# Interface mutations in a minibinder against a DUF4435 domain-containing protein

The binder covers a surface built from helices, a short stretch of strand and neighbouring loops, where charged and polar side chains surround an exposed tryptophan. This surface belongs to a DUF4435 domain-containing protein from Bacteroidales. The 64-residue minibinder meets it mainly through its second and third helices and the loops leading into them.

Target sequence: MRKKDKEFQLLVEGKNDLHVIWNLAERLNLNETFDVVEKNSYNQIIASLPTMLKSTNTLKRLGVIVDADENLKGHWDAIRNILIESGYYSSIPLDLPKEGLICKPDDDEQLIFGLWIMPDNNLNGMLEDFICYMIPEPENDALLAKTDKVLEEIESEKINNYKDAHHSKARIHTWLAWQDEPGTAMGTAITKHLLSTDGELCNNFVSWLKKMFDC

Starting binder sequence: MSELERQYLAVKRFLTSSEREWMLRYIAFDEAGGKPVGDDSFDEEDKLLAAMLISRAARKKAAA

Structure prediction before any mutation:
């Protein structure tokens, strides 16, 4: 058990990603087969990959979660090029699979590499977009409807201070601020059952985790 | 030793390596009276996370 957590690692960009993964694992009772490692940024993850891919002694499976932000293709291409330049993987798809990447090495002495680009391996966005897809019954949620109306109003009036790319951050944290405990974070919202794990995106993500890490 | 550290020591075998490292950083923060230690700063959500990790590990210990 503990030895596999050194053999199986999931790199994440930051604290919110780490909180979400640990709370999702708790809620779904996933086995603790892998270690979640915060790297502080996309750039630090990218800088680490060439060296980590060379591991043949301890690290057996390496997963990466990063945000697409405004350039999913560029983020995928950068990681794909690192995998190609390693020489360990001959079967790397041209496009990031919607179900998440699991890339087996040509020689099983090298590690299995996995990638999920938030929210869904397809759209630009970030962790907060993924979390917004977990809001239950969004068409029937009056607080979400109010959230969307308020954000549309302040954005059209140009009185919001956040970037357009951070709309989903504003959206989820506004909706959470109106729940039973204002200030509840996204990870805690999972274990408090404010968010649903039954949706297709969450199921696909959990399926990717289970295939990567036997969790 | 603080109550949090005692709880951690009782269950640390049932945490992953990163969970143990994170818990030790949080315990140091808590024992400093909620003041940053080095570059570490924690908030109320981190307090809930620490409690969750301890509780999860304790359940695994009881089931073992």
């Amino acid at each position: 058990m503990r030895k596999k957590d050194k053999e199986f690692q999931l790199l994440v960009e930051g604290k919110n990603d780490l909180h979400v993964i640990w709370n999702l694992a708790e809620r779904l009772n996933l086995n603790e087969t892998f270690d979640v490692v915060e790297k502080n940024s996309y750039n630090q993850i990218i800088a680490s990959l060439p060296t980590m891919l060379k591991s043949t002694n301890t690290l057996k499976r390496l997963g990466v979660i990063v945000d697409a932000d405004e350039n999913l293709k560029g983020h995928w291409d950068a990681i794909r090029n690192i995998l190609i330049e390693s020489g360990y993987y001959s079967s790397i798809p041209l496009d990031l699979p919607k179900e998440g990447l699991i890339c087996k090495p040509d020689d099983d002495e090298q590690l299995i590499f996995g990638l999920w680009i938030m929210p869904d391996n397809n759209l630009n966005g970030m962790l907060e977009d993924f979390i917004c897809y977990m809001i239950p019954e969004p068409e029937n949620d009056a607080l979400l409807a109010k959230t969307d109306k308020v954000l549309e109003e302040i954005e059209s009036e140009k009185i919001n201070n956040y970037k357009d790319a951070h709309h989903s951050k504003a959206r989820i944290h506004t909706w959470l601020a109106w729940q039973d405990e204002p200030g509840t974070a996204m990870g805690t919202a999972i274990t408090k059952h404010l968010l649903s794990t039954d949706g297709e995106l969450c199921n696909n993500f959990v399926s990717w985790l289970k295939k990567m890490f036997d969790c | 030793m603080s109550e949090l550290e005692r709880q951690y020591l009782a269950v640390k075998r049932f945490l992953t390596s990163s969970e143990r490292e994170w818990m030790l950083r949080y315990i140091a923060f808590d024992e400093a009276g909620g003041k940053p230690v080095g570059d570490d700063s924690f908030d109320e959500e981190d307090k809930l996370l620490a409690a969750m990790l301890i509780s999860r590990a304790a359940r695994k210990k009881a089931a073992a």

All structures and effects on binding described here are computational predictions, not measurements. Each candidate is made from, and compared with, the parent sequence, meaning the best design up to that point.

## K60M

K60, on binder helix 3, forms a salt bridge with target E32. The sequence containing K60M is predicted to bind far more loosely and is set aside. No reliable pose emerges. Methionine is similarly long but uncharged, which suggests that the charge matters here.

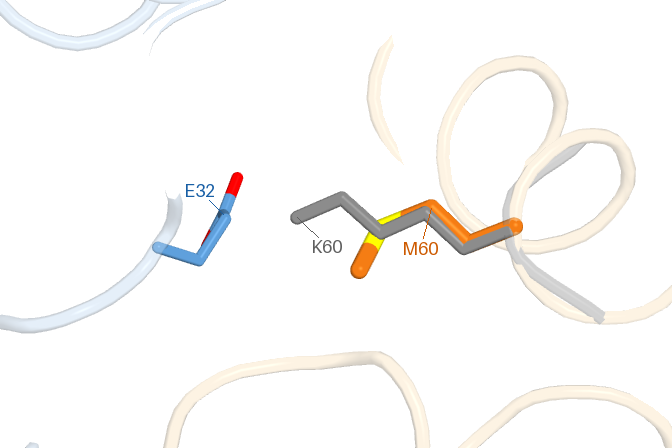
K60M beside target E32, overlaid on the parent's pose, with the old side chain gray, the new one orange and target residues blue. Only one of the repeated predictions is pictured each time, with dashes for its possible hydrogen bonds; the description keeps to bonds found in a majority of the models.

## R59H

The adjacent binder residue, R59, pairs with target E26. With R59H, the modelled association deteriorates sharply, so arginine stays. The binder cannot be placed with confidence. Histidine, shorter and mostly neutral, probably cannot sustain the salt bridge.

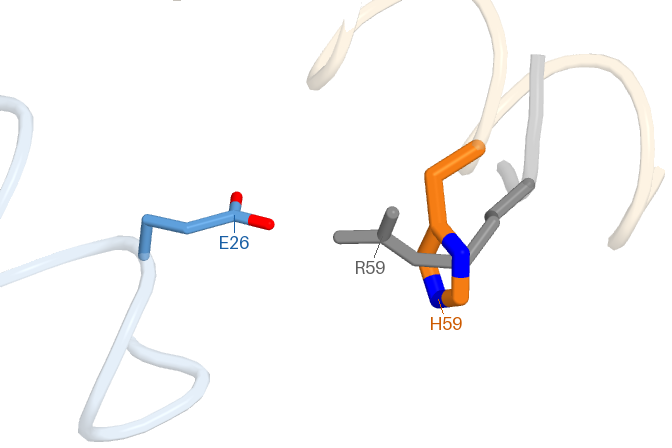
R59H with target E26.

## R56I

Binder R56, also on helix 3, lies against target A25, E26 and E32, forms salt bridges with the glutamates and hydrogen-bonds to the backbone of target L30. With R56I in place, predicted binding is far worse, and the parent sequence stands. The pose is uncertain, but a short, branched hydrocarbon can supply none of those polar interactions, which may explain the loss.

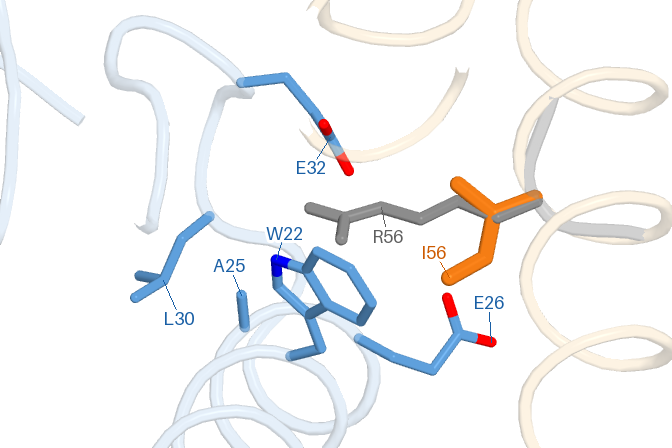
R56I overlaid on the parent's pose, with target W22, A25, E26, L30 and E32.

## R59Y

This candidate puts tyrosine in place of the binder's R59, partner of target E26. R59Y is expected to make a far looser binder and is not kept. No dependable arrangement is found. Tyrosine can donate a hydrogen bond, yet, like histidine, it seems a poor substitute for a positive charge.

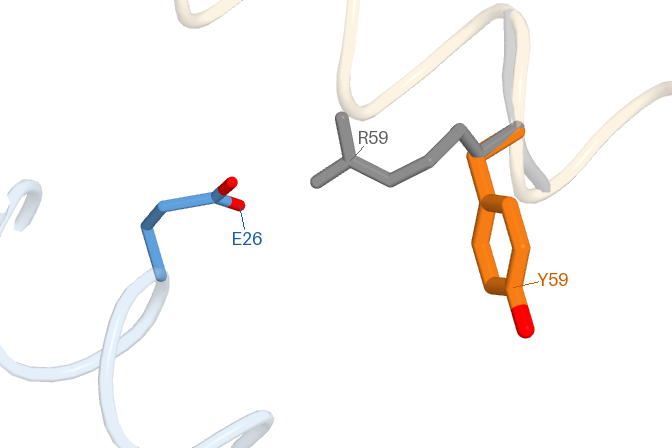
R59Y overlaid on the parent's pose, near target E26.

## D43E

D43, in the binder loop before helix 3, forms a salt bridge with target K15. With D43E, computed binding comes out far weaker than for the parent sequence, which is retained. The complex is poorly defined. Since the charge is unchanged, the extra methylene may misplace the carboxylate or disturb the loop.

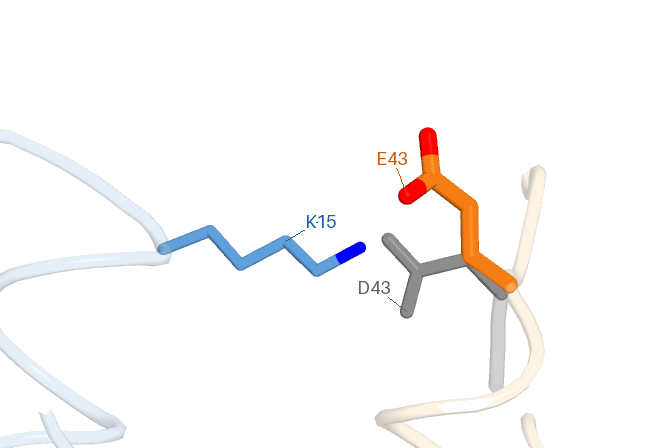
D43E overlaid on the parent's pose, beside target K15.

## R20Q

R20, on binder helix 2, sits near another positive residue, target R2. The sequence containing R20Q is predicted to bind more tightly and becomes the parent sequence. Q20 only grazes target K3, and the backbone hydrogen bond from binder R13 to target R2 disappears. The gain therefore probably reflects relief of charge repulsion.

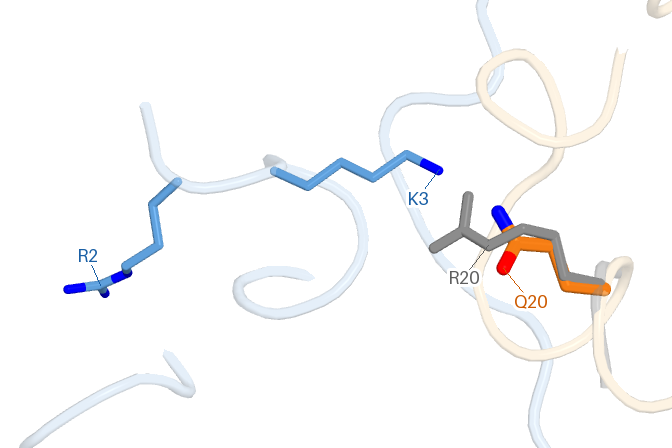
R20Q with target R2 and K3.

## R13D

In the new parent, binder loop residue R13 makes only glancing contact with target K3. With R13D, the modelled association deteriorates greatly, and the candidate is dropped. It has no trustworthy pose, and losing so marginal a contact does not explain the size of the effect.

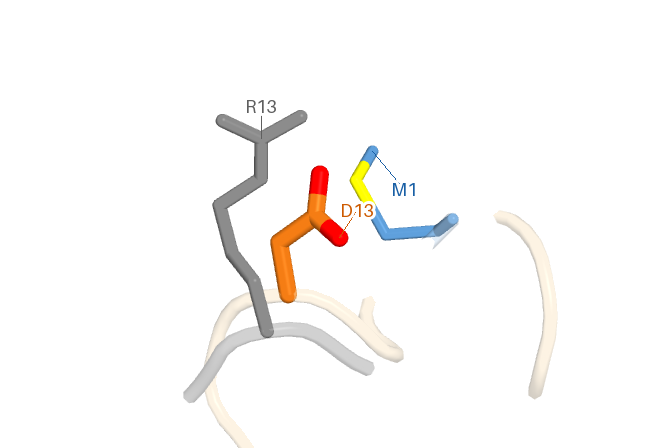
R13D with target M1.

## R56A

Here alanine replaces binder R56, which reaches target A25, E26, L30 and E32. With R56A in place, the binder is predicted to bind far worse, so the mutation is not adopted. Its position on the target is unresolved. Because alanine fares poorly as well as isoleucine, the likely cause is the missing arginine interactions more than an awkward branched shape.

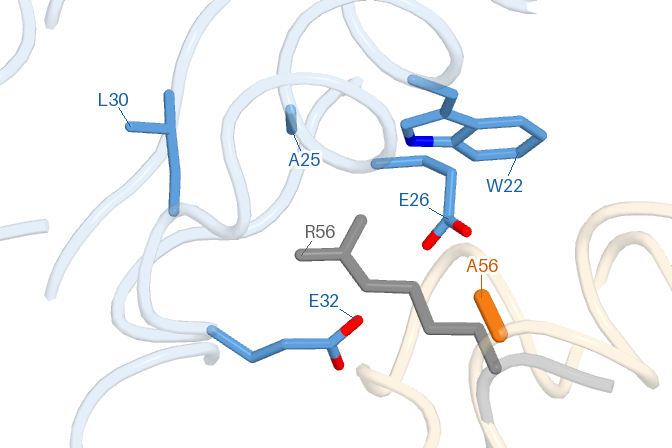
R56A among target W22, A25, E26, L30 and E32.

## M52N

M52, on binder helix 3, rests against target W22, N23 and E26. M52N is expected to give a much looser binder, and methionine is retained. No convincing complex results. Asparagine is shorter and more polar, and probably cannot cover the target tryptophan as flexible methionine does.

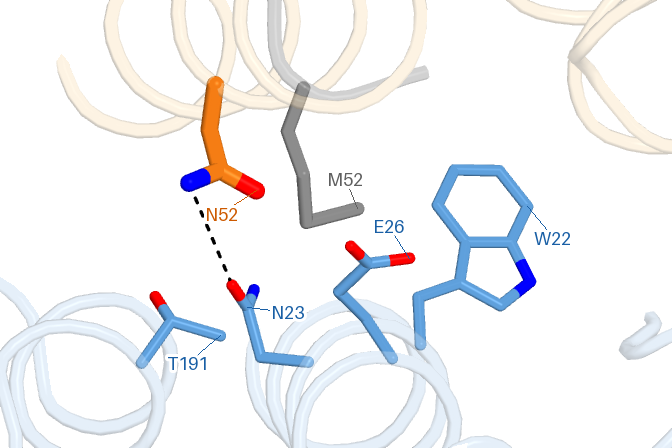
M52N with target W22, N23, E26 and T191.

## S17N

S17, at the start of binder helix 2, hydrogen-bonds to target D5 through its backbone and side chain. With S17N, computed binding comes out weaker, leaving the parent sequence unchanged. N17 lies against target K3, bonds to the backbone of target K3 and K4, and makes a backbone hydrogen bond to target D35. Binder T16 moves from target D5 to K6, while binder S18 settles against target D35. These new contacts apparently do not repay the lost hold on D5.

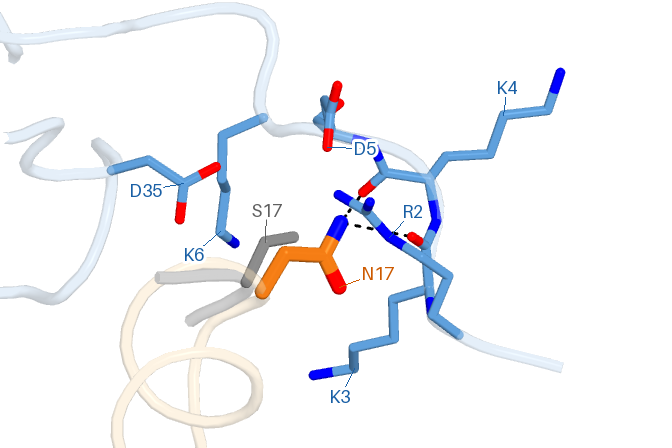
S17N with target R2, K3, K4, D5, K6 and D35.

## R59H in the R20Q background

Histidine again replaces binder R59, which still pairs with target E26. The sequence containing R59H is predicted to bind far more loosely and is discarded. The placement is again unreliable, suggesting that R20Q does not make this salt bridge dispensable.

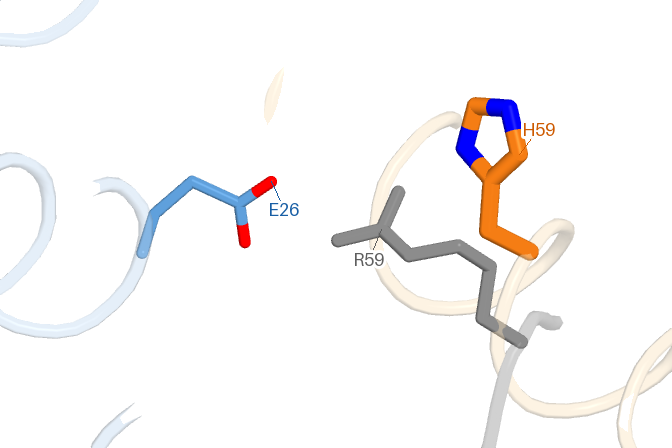
R59H beside target E26.

## E45L

E45, early in binder helix 3, contacts target T184 and A185 and hydrogen-bonds to target T188. With E45L, the modelled association worsens severely, so glutamate stays. The new contacts cannot be read with confidence. Leucine's side chain cannot accept a hydrogen bond, which this patch appears to need.

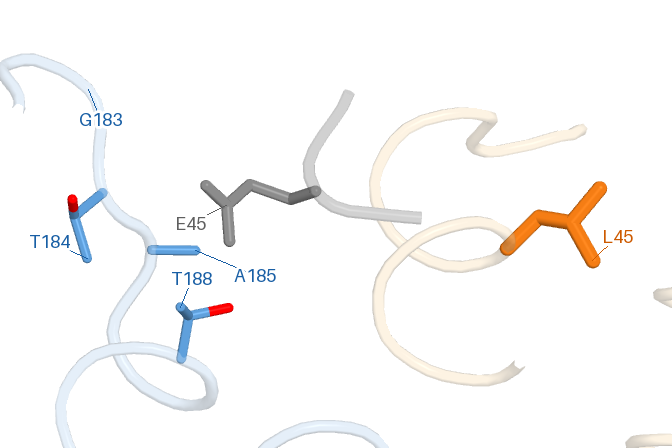
E45L overlaid on the parent's pose, with target G183, T184, A185 and T188.

## E19Q

E19, on binder helix 2, lies against target W22, with its negative charge close to that of target E32. With E19Q in place, predicted binding is far better, and the mutation joins R20Q in the parent sequence. Q19 keeps the tryptophan contact and now hydrogen-bonds to target E32, although binder T16 and R56 no longer pack against that glutamate. An amide of nearly the same shape seems to turn a repulsion into an attraction.

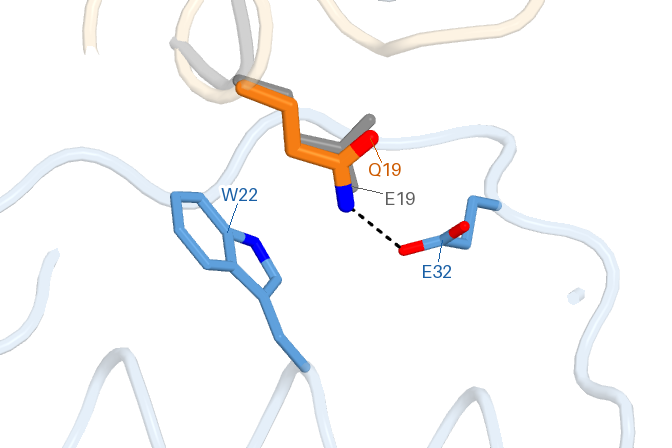
E19Q with target W22 and E32.

## S18Y

S18, on binder helix 2, hydrogen-bonds to the target strand at D35 and the backbone of V36. S18Y is expected to make a looser binder and is not carried forward. Y18 spreads over target L18, W22, V36, V37 and E38 and keeps its backbone bond to D35, but the serine hydroxyl's bonds are gone. Binder E45 also loses its packing against target T184. Well-placed hydrogen bonds appear to be worth more here than added bulk.

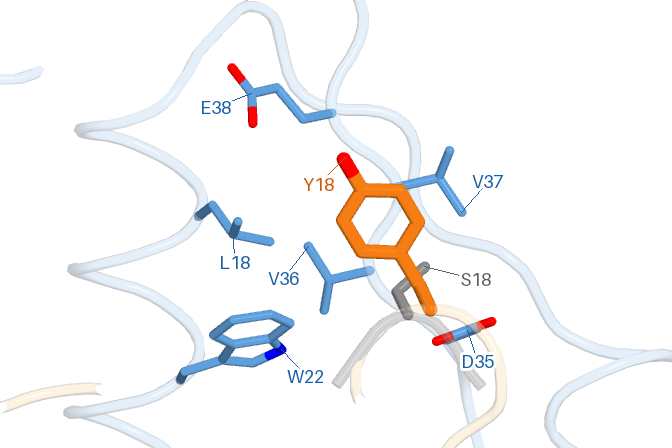
S18Y with target L18, W22, D35, V36, V37 and E38.

## R13D in the E19Q and R20Q background

Binder R13 now has no persistent contact with the target. With R13D, computed binding comes out stronger, and this candidate becomes the parent sequence. D13 merely brushes target R2, so direct contacts explain little. Only E19Q separates this candidate from the earlier R13D one. Possibly an aspartate near the target's basic N-terminus helps only once the negative charge at binder position 19 is removed.

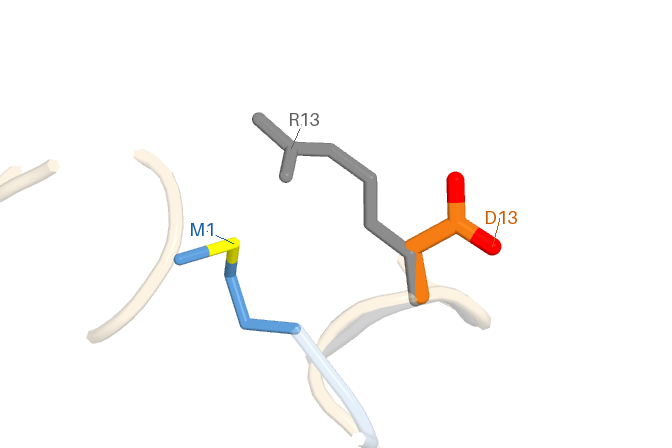
R13D shown with target M1.

## L15F

Binder loop residue L15 hydrogen-bonds through its backbone to target R2. The sequence containing L15F is predicted to bind about as tightly as the parent sequence, which is kept. F15 has no lasting target contact, while binder R56 regains packing against target E32 and loses a hydrogen bond to target N29. The side chain at position 15 probably contributes little to the interface.

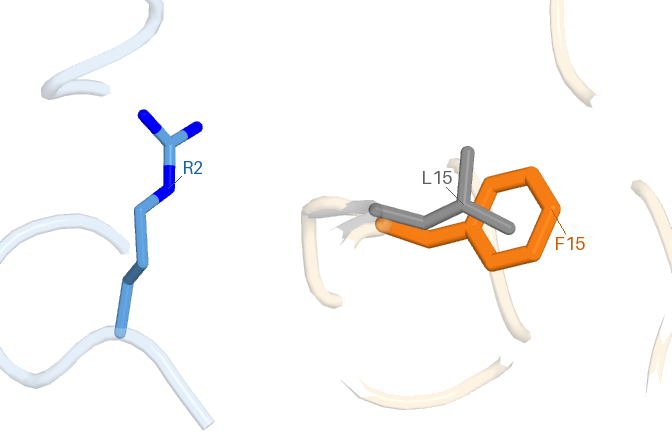
L15F with target R2.

## T16Y

T16, just before binder helix 2, rests on target D5 and hydrogen-bonds to target D35. With T16Y, the modelled association deteriorates steeply, and threonine is retained. The binder shifts, leaving Y16 in faint contact with target M1. Binder S17 loses its bonds to target D5, and binder S18 its backbone bond to target D35. Binder Q19 now meets target K6, and binder E21 gains a backbone bond to target D35 while bringing like charges together. The ring is probably too large for this closely fitted junction.

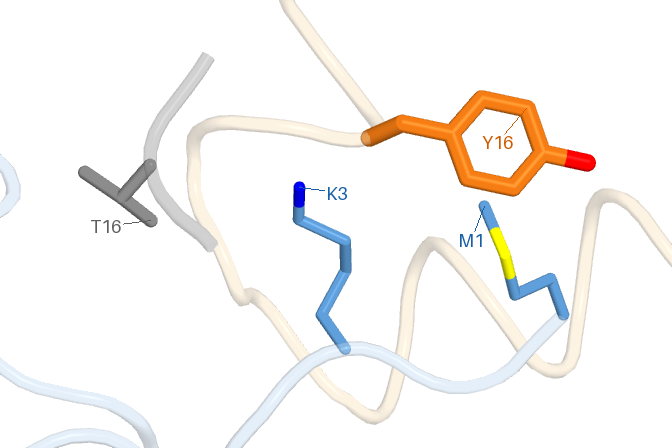
T16Y with target M1 and K3, the parent binder overlaid on the new pose.

## The design carrying R13D, E19Q and R20Q

The best design overall combines R13D, E19Q and R20Q. It is predicted to bind far better than the starting sequence, and its interface is modelled with confidence.

Final binder sequence: MSELERQYLAVKDFLTSSQQEWMLRYIAFDEAGGKPVGDDSFDEEDKLLAAMLISRAARKKAAA

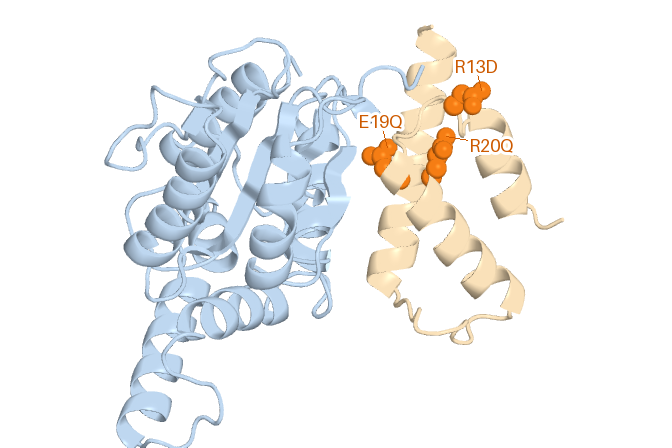
The final complex, with the target pale blue, the binder pale orange and the side chains from R13D, E19Q and R20Q as orange spheres.

## What this target asks of a binder

The predictions favor long, positive side chains on binder helix 3, with R56, R59 and K60 facing target E26 and E32. Every replacement tried at these positions is heavily penalized. They also favor methionine over asparagine at binder position 52, against target W22. Binder W22, L49 and L53 touch the same ring but are untested. Binder E45 suits the polar groups of target A185 and T188. Aspartate is preferred to glutamate at binder position 43, although in the final model it is binder D46 that pairs with target K15.

Around the start of helix 2, the predictions favor small hydroxyl-bearing residues, T16, S17 and S18, bonded to target D5, D35 and V36. Neutral glutamines suit binder positions 19 and 20. Position 15 accepts leucine or phenylalanine, and aspartate at 13 is favored only in the background containing Q19. The features to avoid, on these predictions, are larger side chains at positions 16 to 18, loss of the charged contacts along helix 3, and like charges on helix 2 facing target R2 or E32.